The target was the arginine repressor from Bacillota: MMYTKKRRLEKILELIEKQNIQTQDELVTYLNEAGYNVTQATVSRDIKNLRLVKVALDNNVFVYARSEQTNQKNFDEKLREVFSSSVISINPAGNIIVVKTISGAAQAAASAIDKAGFREIVGSIAGDDTIMIVTKTEKHSEYVCSKLSEMRS

The starting design was a 93-residue minibinder: PSPAELEWHREVAVASIEELLRLADDGAPFSEIEEEADAIANFMEDVLDEGGVSEEYAETAEATVALLDRVNDRGTMTDAQVAELRAYLAQLQ

Predicted starting complex, target first:
Amino acid sequence: MMYTKKRRLEKILELIEKQNIQTQDELVTYLNEAGYNVTQATVSRDIKNLRLVKVALDNNVFVYARSEQTNQKNFDEKLREVFSSSVISINPAGNIIVVKTISGAAQAAASAIDKAGFREIVGSIAGDDTIMIVTKTEKHSEYVCSKLSEMRS
Amino acid sequence: PSPAELEWHREVAVASIEELLRLADDGAPFSEIEEEADAIANFMEDVLDEGGVSEEYAETAEATVALLDRVNDRGTMTDAQVAELRAYLAQLQ
């Protein structure tokens, strides 16, 4: 199969943003025209996986859209993906954590760390390939380092 | 994926299909069959997306997903579809 589940899900998200799609049958039609070879059951499963909802557009017109929870979850998953693909190493140095990334990726990785919401972090700075994270104590730095390592895997 | 991960994926697929067949044999409500069928389809498609599986595995996985989608489209699992699923199970073993 030339088209994958990931690409199919991305296409559904594209379609609902660009088109006012009202029914599962419309999604089936659009996806099959794009070569994905899907049935109603395929699309029904995809809608559940994406947690799509129907929202009112105008008088008696309801269209598929992302839910607020689905949008937040997909954003967090993409940030974790960027973090795991970009981070080379995570090492504590006392109450500082040094995160090395591929060239140009430190800001994206730092965004993922900010979204994780660690209260133990006093602050951080991101350059081109390095993030320096400051914690209050060495114990906090060890804890945060352990959690960032889990986030990478 | 490593050879160990590929074997684990195969083992999970086998166990999941065996559970679906048990549900069908026991006359379980279709909602339970549908839920398990969706889980298998999701799992197999995720493995196919990851890549690195044999061509034989990929063909069987694609056929299994297509069969399970037909089951869920119809809202029942026929004796012929049970037999077809058993054939795919055998190919995975």
């Amino acid at each position: 199969m030339m088209y994958t589940k990931k690409r199919r899900l991305e296409k559904i998200l594209e379609l609902i943003e660009k088109q006012n799609i009202q029914t599962q049958d419309e999604l089936v039609t659009y996806l099959n025209e794009a070569g994905y070879n899907v049935t109603q059951a395929t699309v029904s499963r995809d809608i559940k996986n994406l947690r799509l909802v129907k929202v009112a557009l105008d008088n008696n017109v309801f269209v598929y859209a992302r839910s607020e929870q689905t949008n937040q979850k997909n954003f967090d998953e993409k940030l974790r993906e960027v973090f795991s693909s970009s981070v080379i190493s995570i090492n504590p140095a006392g109450n500082i954590i040094v995160v090395k990334t591929i060239s140009g990726a430190a800001q994206a990785a730092a965004s993922a760390i900010d979204k994780a919401g660690f209260r133990e972090i006093v602050g951080s700075i991101a350059g081109d390939d390095t993030i320096m994270i400051v914690t209050k104590t060495e114990k906090h730095s060890e804890y945060v380092c352990s959690k960032l390592s889990e986030m990478r895997s | 994926p490593s050879p160990a991960e590929l074997e684990w994926h195969r083992e999970v697929a086998v166990a999941s299909i065996e559970e679906l067949l048990r549900l069908a044999d026991d006359g379980a409500p279709f909602s339970e069959i549908e839920e398990e069928a969706d889980a298998i389809a999701n799992f197999m498609e995720d493995v196919l997306d990851e890549g690195g599986v044999s061509e034989e595995y990929a063909e069987t996985a694609e056929a299994t997903v297509a069969l399970l989608d037909r089951v869920n489209d119809r809202g029942t699992m026929t004796d012929a579809q049970v037999a077809e699923l058993r054939a795919y199970l055998a190919q995975l073993q």

The starting site lay on the target's N-terminal helices and was rich in positive charge. Along binder helix 2, D38, E45 and D46 formed salt bridges among target K5, R8, R45 and K48, while A41, N42 and D49 added packing or hydrogen bonds. From binder helix 3, D69 and D73 reached target T39, A41, T42 and R45. All structures were modelled, so every effect on binding is a prediction rather than a measurement. Each variant was made from, and compared with, the best design so far, called the reference. Swap positions always refer to the binder.

The first variant swapped E to D at position 35 and F to H at position 43, both in helix 2, where neither original residue had a steady target contact. Computed binding went up. Binder H43 packed against target Y143, and D35 grazed target R119. The new ring contact was a plausible source of the gain, although the swaps were not tested separately. Both were carried forward in the new reference.

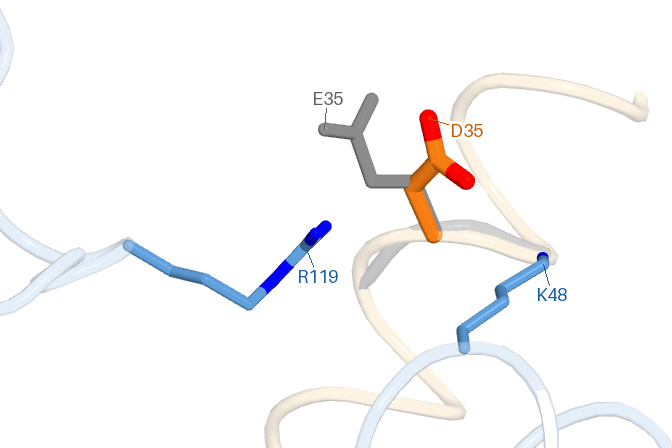
E to D at position 35 near target K48 and R119, with the old binder overlaid on the new pose, the old side chain gray, the new one orange and target residues blue. The close-ups each come from a single predicted structure, whose polar contacts are dashed; the description keeps to bonds found in a majority of the models.

Next came E to H at position 45 and D to L at position 73. Binder E45 had rested against target K5 and formed salt bridges with R8 and R45, while binder D73 had hydrogen-bonded to target T39 and the backbone of A41. Computed binding went down sharply, and the binder could not be placed reliably. Removing carboxylates suited to these charged and polar partners was the likely cause.

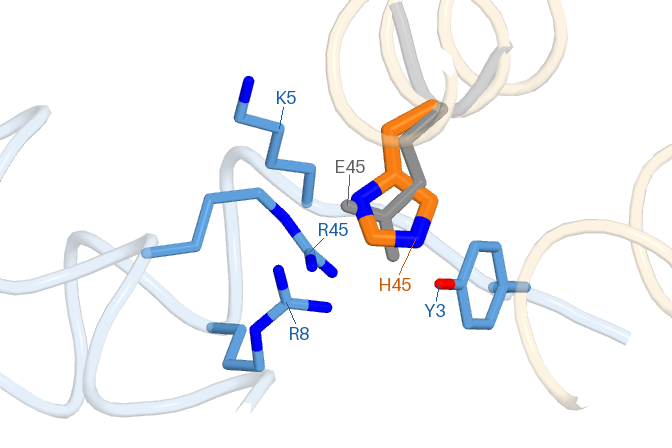
E to H at position 45, overlaid on the reference pose beside target K5, R8 and R45.

D to R at position 35 was paired with D to R at position 69. Binder D35 had only brushed target R119, whereas D69 had packed against target A41, hydrogen-bonded to T42 and paired with the charge of R45. The result was a large drop in computed binding. No dependable pose emerged, but arginines facing target arginines would be expected to repel them.

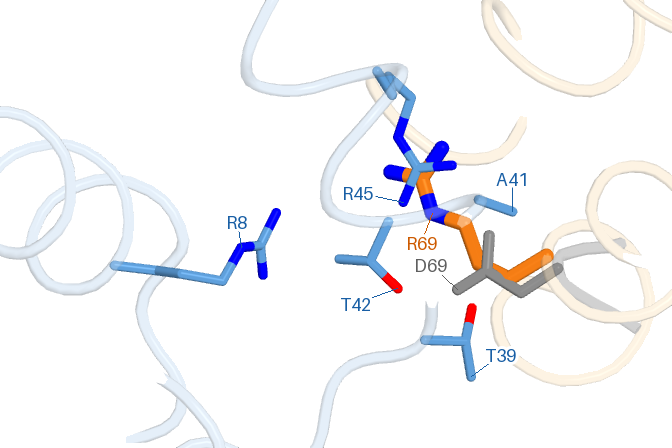
D to R at position 69, overlaid on the reference pose beside target A41, T42 and R45.

The same aspartates, near target R119 and R45 respectively, were then swapped D to A at position 35 and D to N at position 69. Computed binding stayed about level, and the reference was kept. Binder A35 had no steady contact, while N69 still lay against target A41 and hydrogen-bonded to T42 and R45. Some helix 1 contacts disappeared, including that of binder S16 with target H140, as did a like-charge approach of binder E11 to target E142. A neutral amide of aspartate's size apparently could serve at position 69.

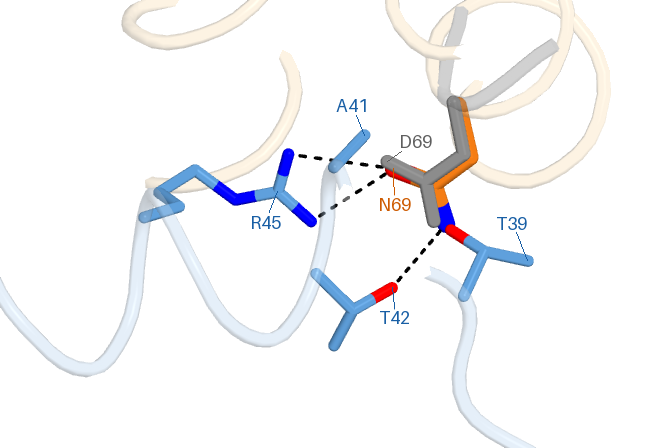
D to N at position 69, with target T39, A41, T42 and R45.

Another variant combined D to W at position 35, A to Q at position 41 and D to W at position 46, all in helix 2. The old residues had, respectively, grazed target R119, packed against R45 and formed a salt bridge with K5. Computed binding fell steeply. With no trustworthy pose, the cause could only be inferred: added bulk may have crowded the interface just as a charge pair was removed.

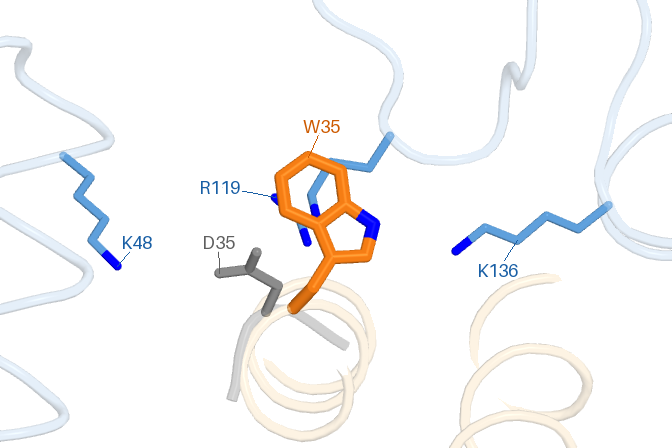
D to W at position 35, overlaid on the reference pose beside target K48, R119 and K136.

E to F at position 11 came with D to E at position 69. In helix 1, binder E11 had lain against target K139, close to the like charge of E142, while binder D69 had engaged target A41, T42 and R45. Computed binding went down. Binder F11 still met target K139, and E69 kept its polar contacts but no longer packed against target A41. Despite new contacts from binder N42 and D73, binder D38 lost its salt bridge to target R45 and binder S16 its hydrogen bond to target H140. The longer acid may have disturbed the arrangement around target R45.

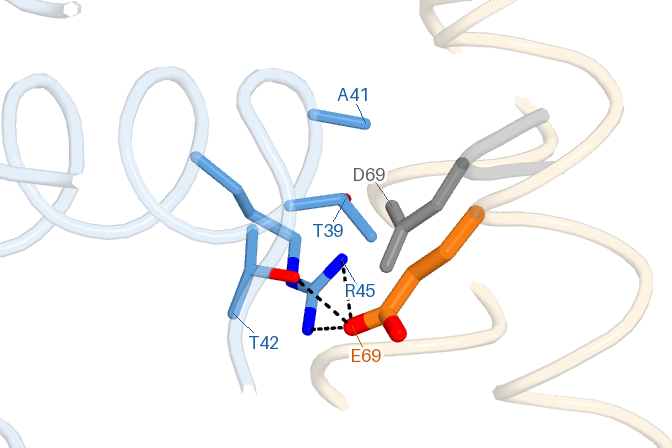
D to E at position 69, with target T39, A41, T42 and R45.

The next swaps were W to S at position 8, V to I at position 65 and D to E at position 73. Binder W8 had leaned on target S146, V65 had skimmed target R45, and D73 had hydrogen-bonded to target T39 and the A41 backbone. This combination lowered computed binding. Binder S8 made no steady contact, I65 remained marginal, and E73 only brushed target Q40 and A41. Contacts around target R45 also rearranged, costing binder D38 its salt bridge there. Glutamate may have been too long to reproduce the hydrogen bonds at position 73.

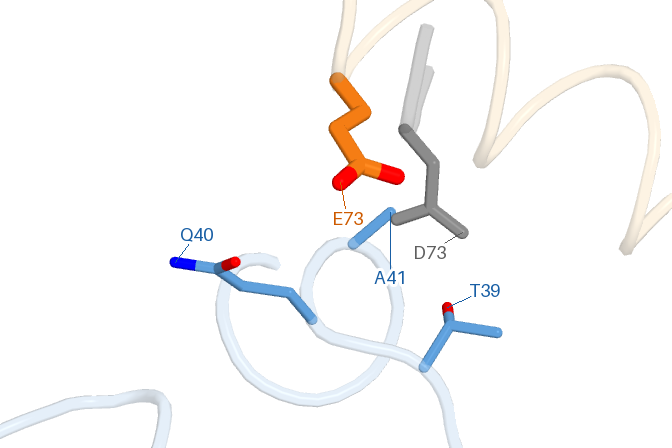
D to E at position 73, with target T39, Q40 and A41.

E to W at position 45 was combined with D to Y at position 49. Binder E45 had bridged target R8 and R45, and D49 had sat against target T4 and K5, hydrogen-bonding to the backbone of K5 and K6. Computed binding went far down, leaving no reliable model of the complex. Small carboxylates suit the exposed backbone amides at the start of a helix, and aromatic rings probably replaced neither that interaction nor the salt bridges.

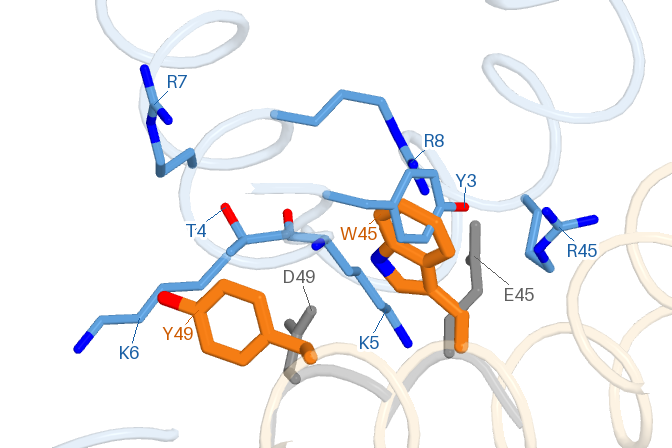
D to Y at position 49 and E to W at position 45, overlaid on the reference pose beside target T4, K5, K6, R8 and R45.

A further variant carried H to L at position 9 and E to Y at position 45. Binder H9 had lightly touched target Y143, while E45 had contacted target K5, R8 and R45. Computed binding dropped heavily, and the pose was uncertain. As with histidine and tryptophan at position 45, the likeliest reason was the loss of negative charge between the target arginines.

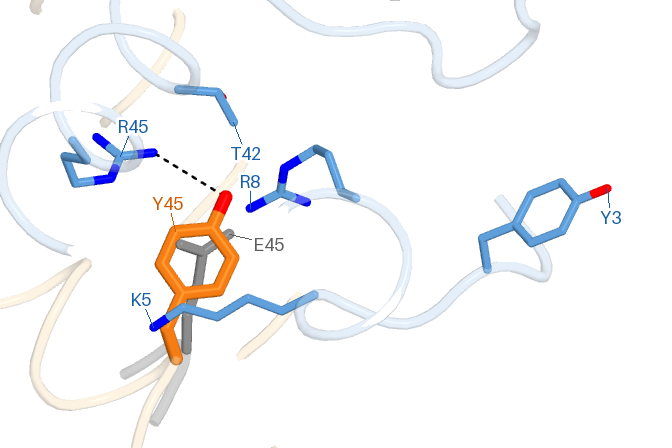
E to Y at position 45, with target K5, R8 and R45.

W to L at position 8, E to I at position 19 and A to E at position 39 were made together. Binder W8 had packed against target S146, E19 had grazed target K136, and A39 had rested on target R119. Computed binding went up, and all three swaps entered the reference. Binder L8 now lay against target E142 and Y143, I19 packed against target K136, and E39 formed a salt bridge with that lysine, although binder A15 loosened from target K139. Lysine offers both a hydrocarbon stem and a charged tip, so matching both may have helped, but no swap was isolated.

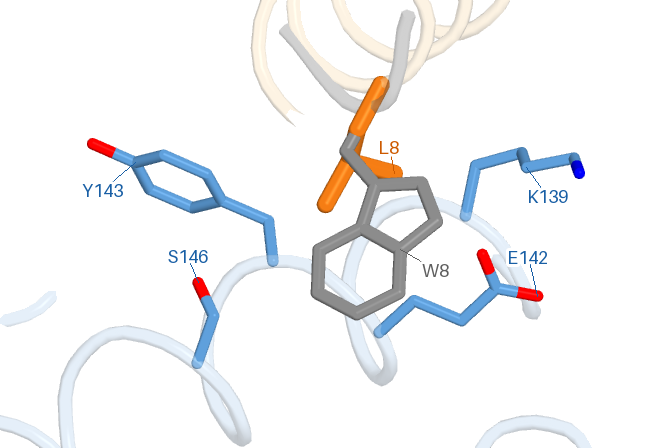
W to L at position 8, with target K139, E142, Y143 and S146.

The new reference received E to W at position 39 and V to D at position 65. Binder E39 had contacted target R119 and K136, and V65 had barely reached target R45. Computed binding went down by a wide margin. Binder W39 spread over target R119, E120 and H140 but gave up the K136 salt bridge. Binder D65 paired with target R45, yet binder N42, D69 and D73 each lost contacts, and binder E45 came near the like charge of target D46. The added interactions apparently did not repay this disruption.

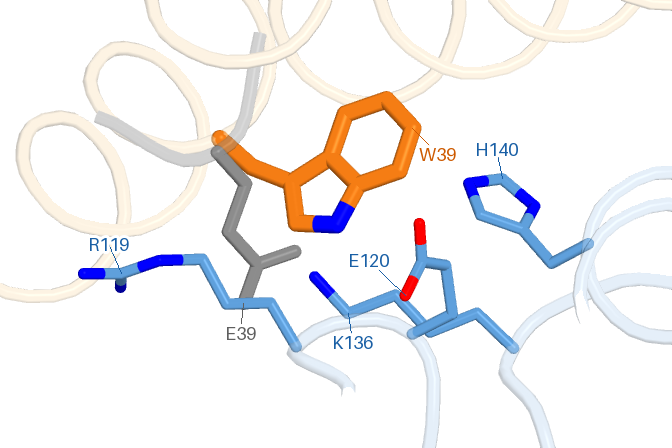
E to W at position 39, with target R119, E120, K136 and H140.

L to P at position 8, I to V at position 19 and E to Q at position 36 followed. Binder L8 had packed against target E142 and Y143, while I19 and E36 had met target K136 through packing and a salt bridge, respectively. Computed binding was essentially unchanged, so the reference stood. The pose shifted, none of the new residues held a steady contact, and binder E11 parted from target K139. Binder E5 did escape the like charge of target E150, but the contacts did not readily explain why the losses cost so little.

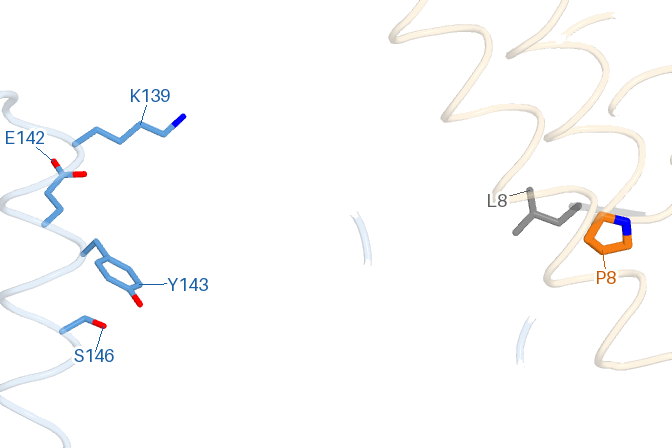
L to P at position 8, with target K139, E142, Y143 and S146.

Another variant swapped E to D at position 36, D to A at position 38 and D to L at position 73. Binder E36 had paired with target K136, D38 with target R45 and K48, and D73 had hydrogen-bonded to target T39 and A41. A large fall in computed binding resulted. Binder D36 kept its salt bridge, but A38 and L73 merely packed against target R45 and T39, respectively. Nonpolar contact was probably a poor substitute for the carboxylate at one or both positions.

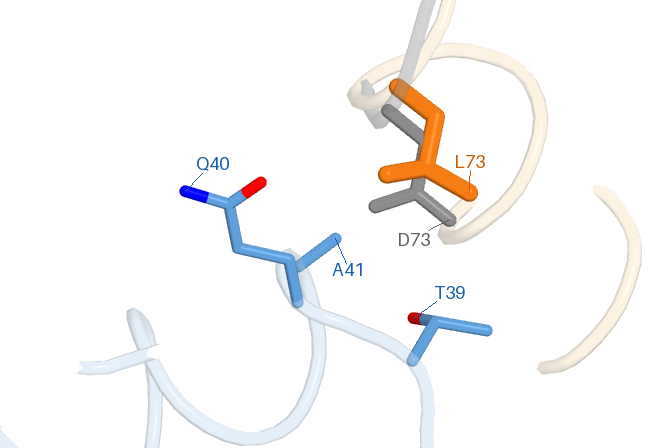
D to L at position 73, with target T39, Q40 and A41.

A to V at position 15 accompanied A to P at position 41. Binder A15 had skimmed target T137, K139 and H140, and binder A41 had sat against target R45. Computed binding went down markedly. Binder V15 packed against target T137 and K139 and P41 still met target R45, but the pose shifted, separating binder I19 from target K136 and binder D49 from target T4. Proline may have distorted helix 2, or the larger valine may have displaced helix 1.

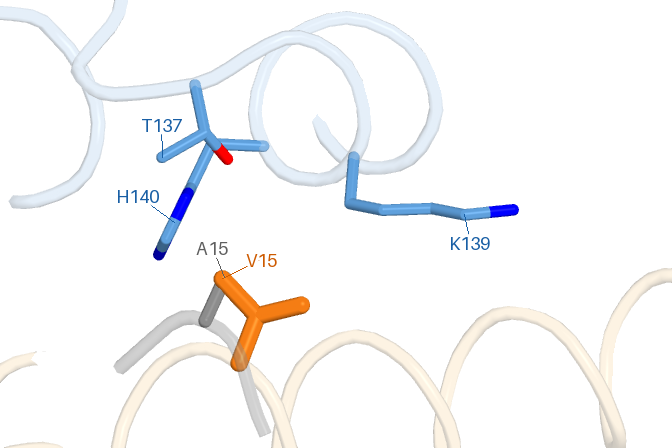
A to V at position 15, with target T137, K139 and H140.

S to T at position 2 was tried with H to L at position 9. Binder S2, in a loop, had no steady target contact, and H9 had only grazed target Y143. Computed binding rose, and both swaps were kept. Binder T2 still made no steady contact, whereas L9 packed against target Y143, making this nonpolar contact the likelier contributor. The result also suggested that the earlier loss with L9 had come from the accompanying tyrosine at position 45.

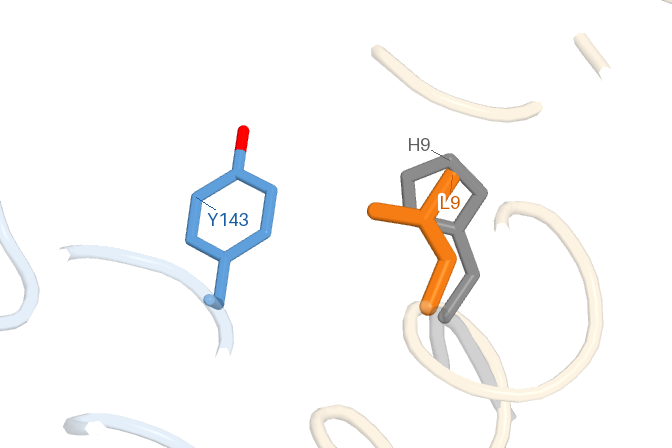
H to L at position 9, with target Y143.

S to I at position 16 was combined with E to G at position 39. Binder S16 had hydrogen-bonded to target H140, and E39 had formed a salt bridge with target K136. Computed binding went down greatly, and no pose could be assigned with confidence. Neither new residue could supply those polar interactions, and glycine may also have destabilized helix 2.

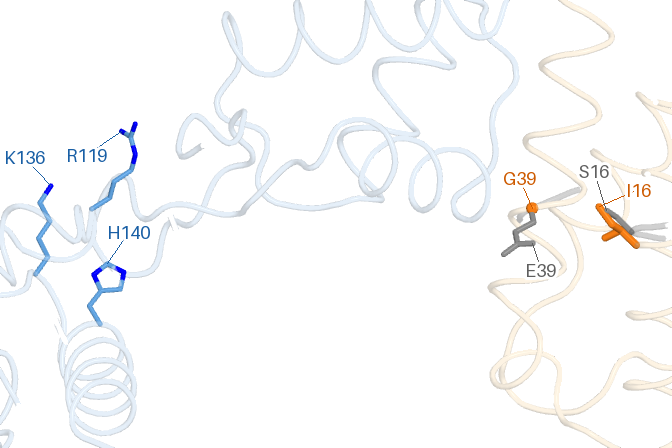
E to G at position 39 and S to I at position 16, overlaid on the reference pose beside target R119, K136 and H140.

The best design overall carried T2, L8, L9, I19, D35, E39 and H43. Its computed binding was far above that of the start, and its interface was predicted with confidence. Its sequence was: PTPAELELLREVAVASIEILLRLADDGAPFSEIEDEADEIANHMEDVLDEGGVSEEYAETAEATVALLDRVNDRGTMTDAQVAELRAYLAQLQ

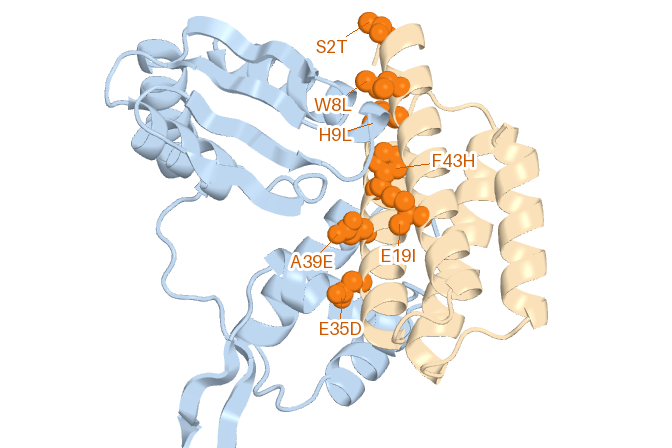
The whole final complex, with the target pale blue, the binder pale orange and side chains that differ from the start as orange spheres.

The predictions favored an acidic binder face against the target's basic N-terminal helices, although grouped swaps left individual roles inferred. That face comprised E45 between target R8 and R45, D38 beside target R45 and K48, and D46 beside target K5 and R119, supported by a small residue at position 41 and a hydrogen-bonding asparagine at 42. Short aspartates suited positions 49 and 73, where they met the target backbone, and position 69 accepted aspartate or asparagine.

At the target's C-terminal patch, the predictions favored mixed chemistry: binder L9, V12 and H43 against target Y143, binder S16 hydrogen-bonded to target H140, and binder E39 paired with target K136. Binder positions 8, 19 and 36 appeared more forgiving. The predictions argued against replacing the central acids with aromatic, aliphatic or positive side chains, lengthening the aspartates at 69 and 73, and introducing proline or glycine into helix 2.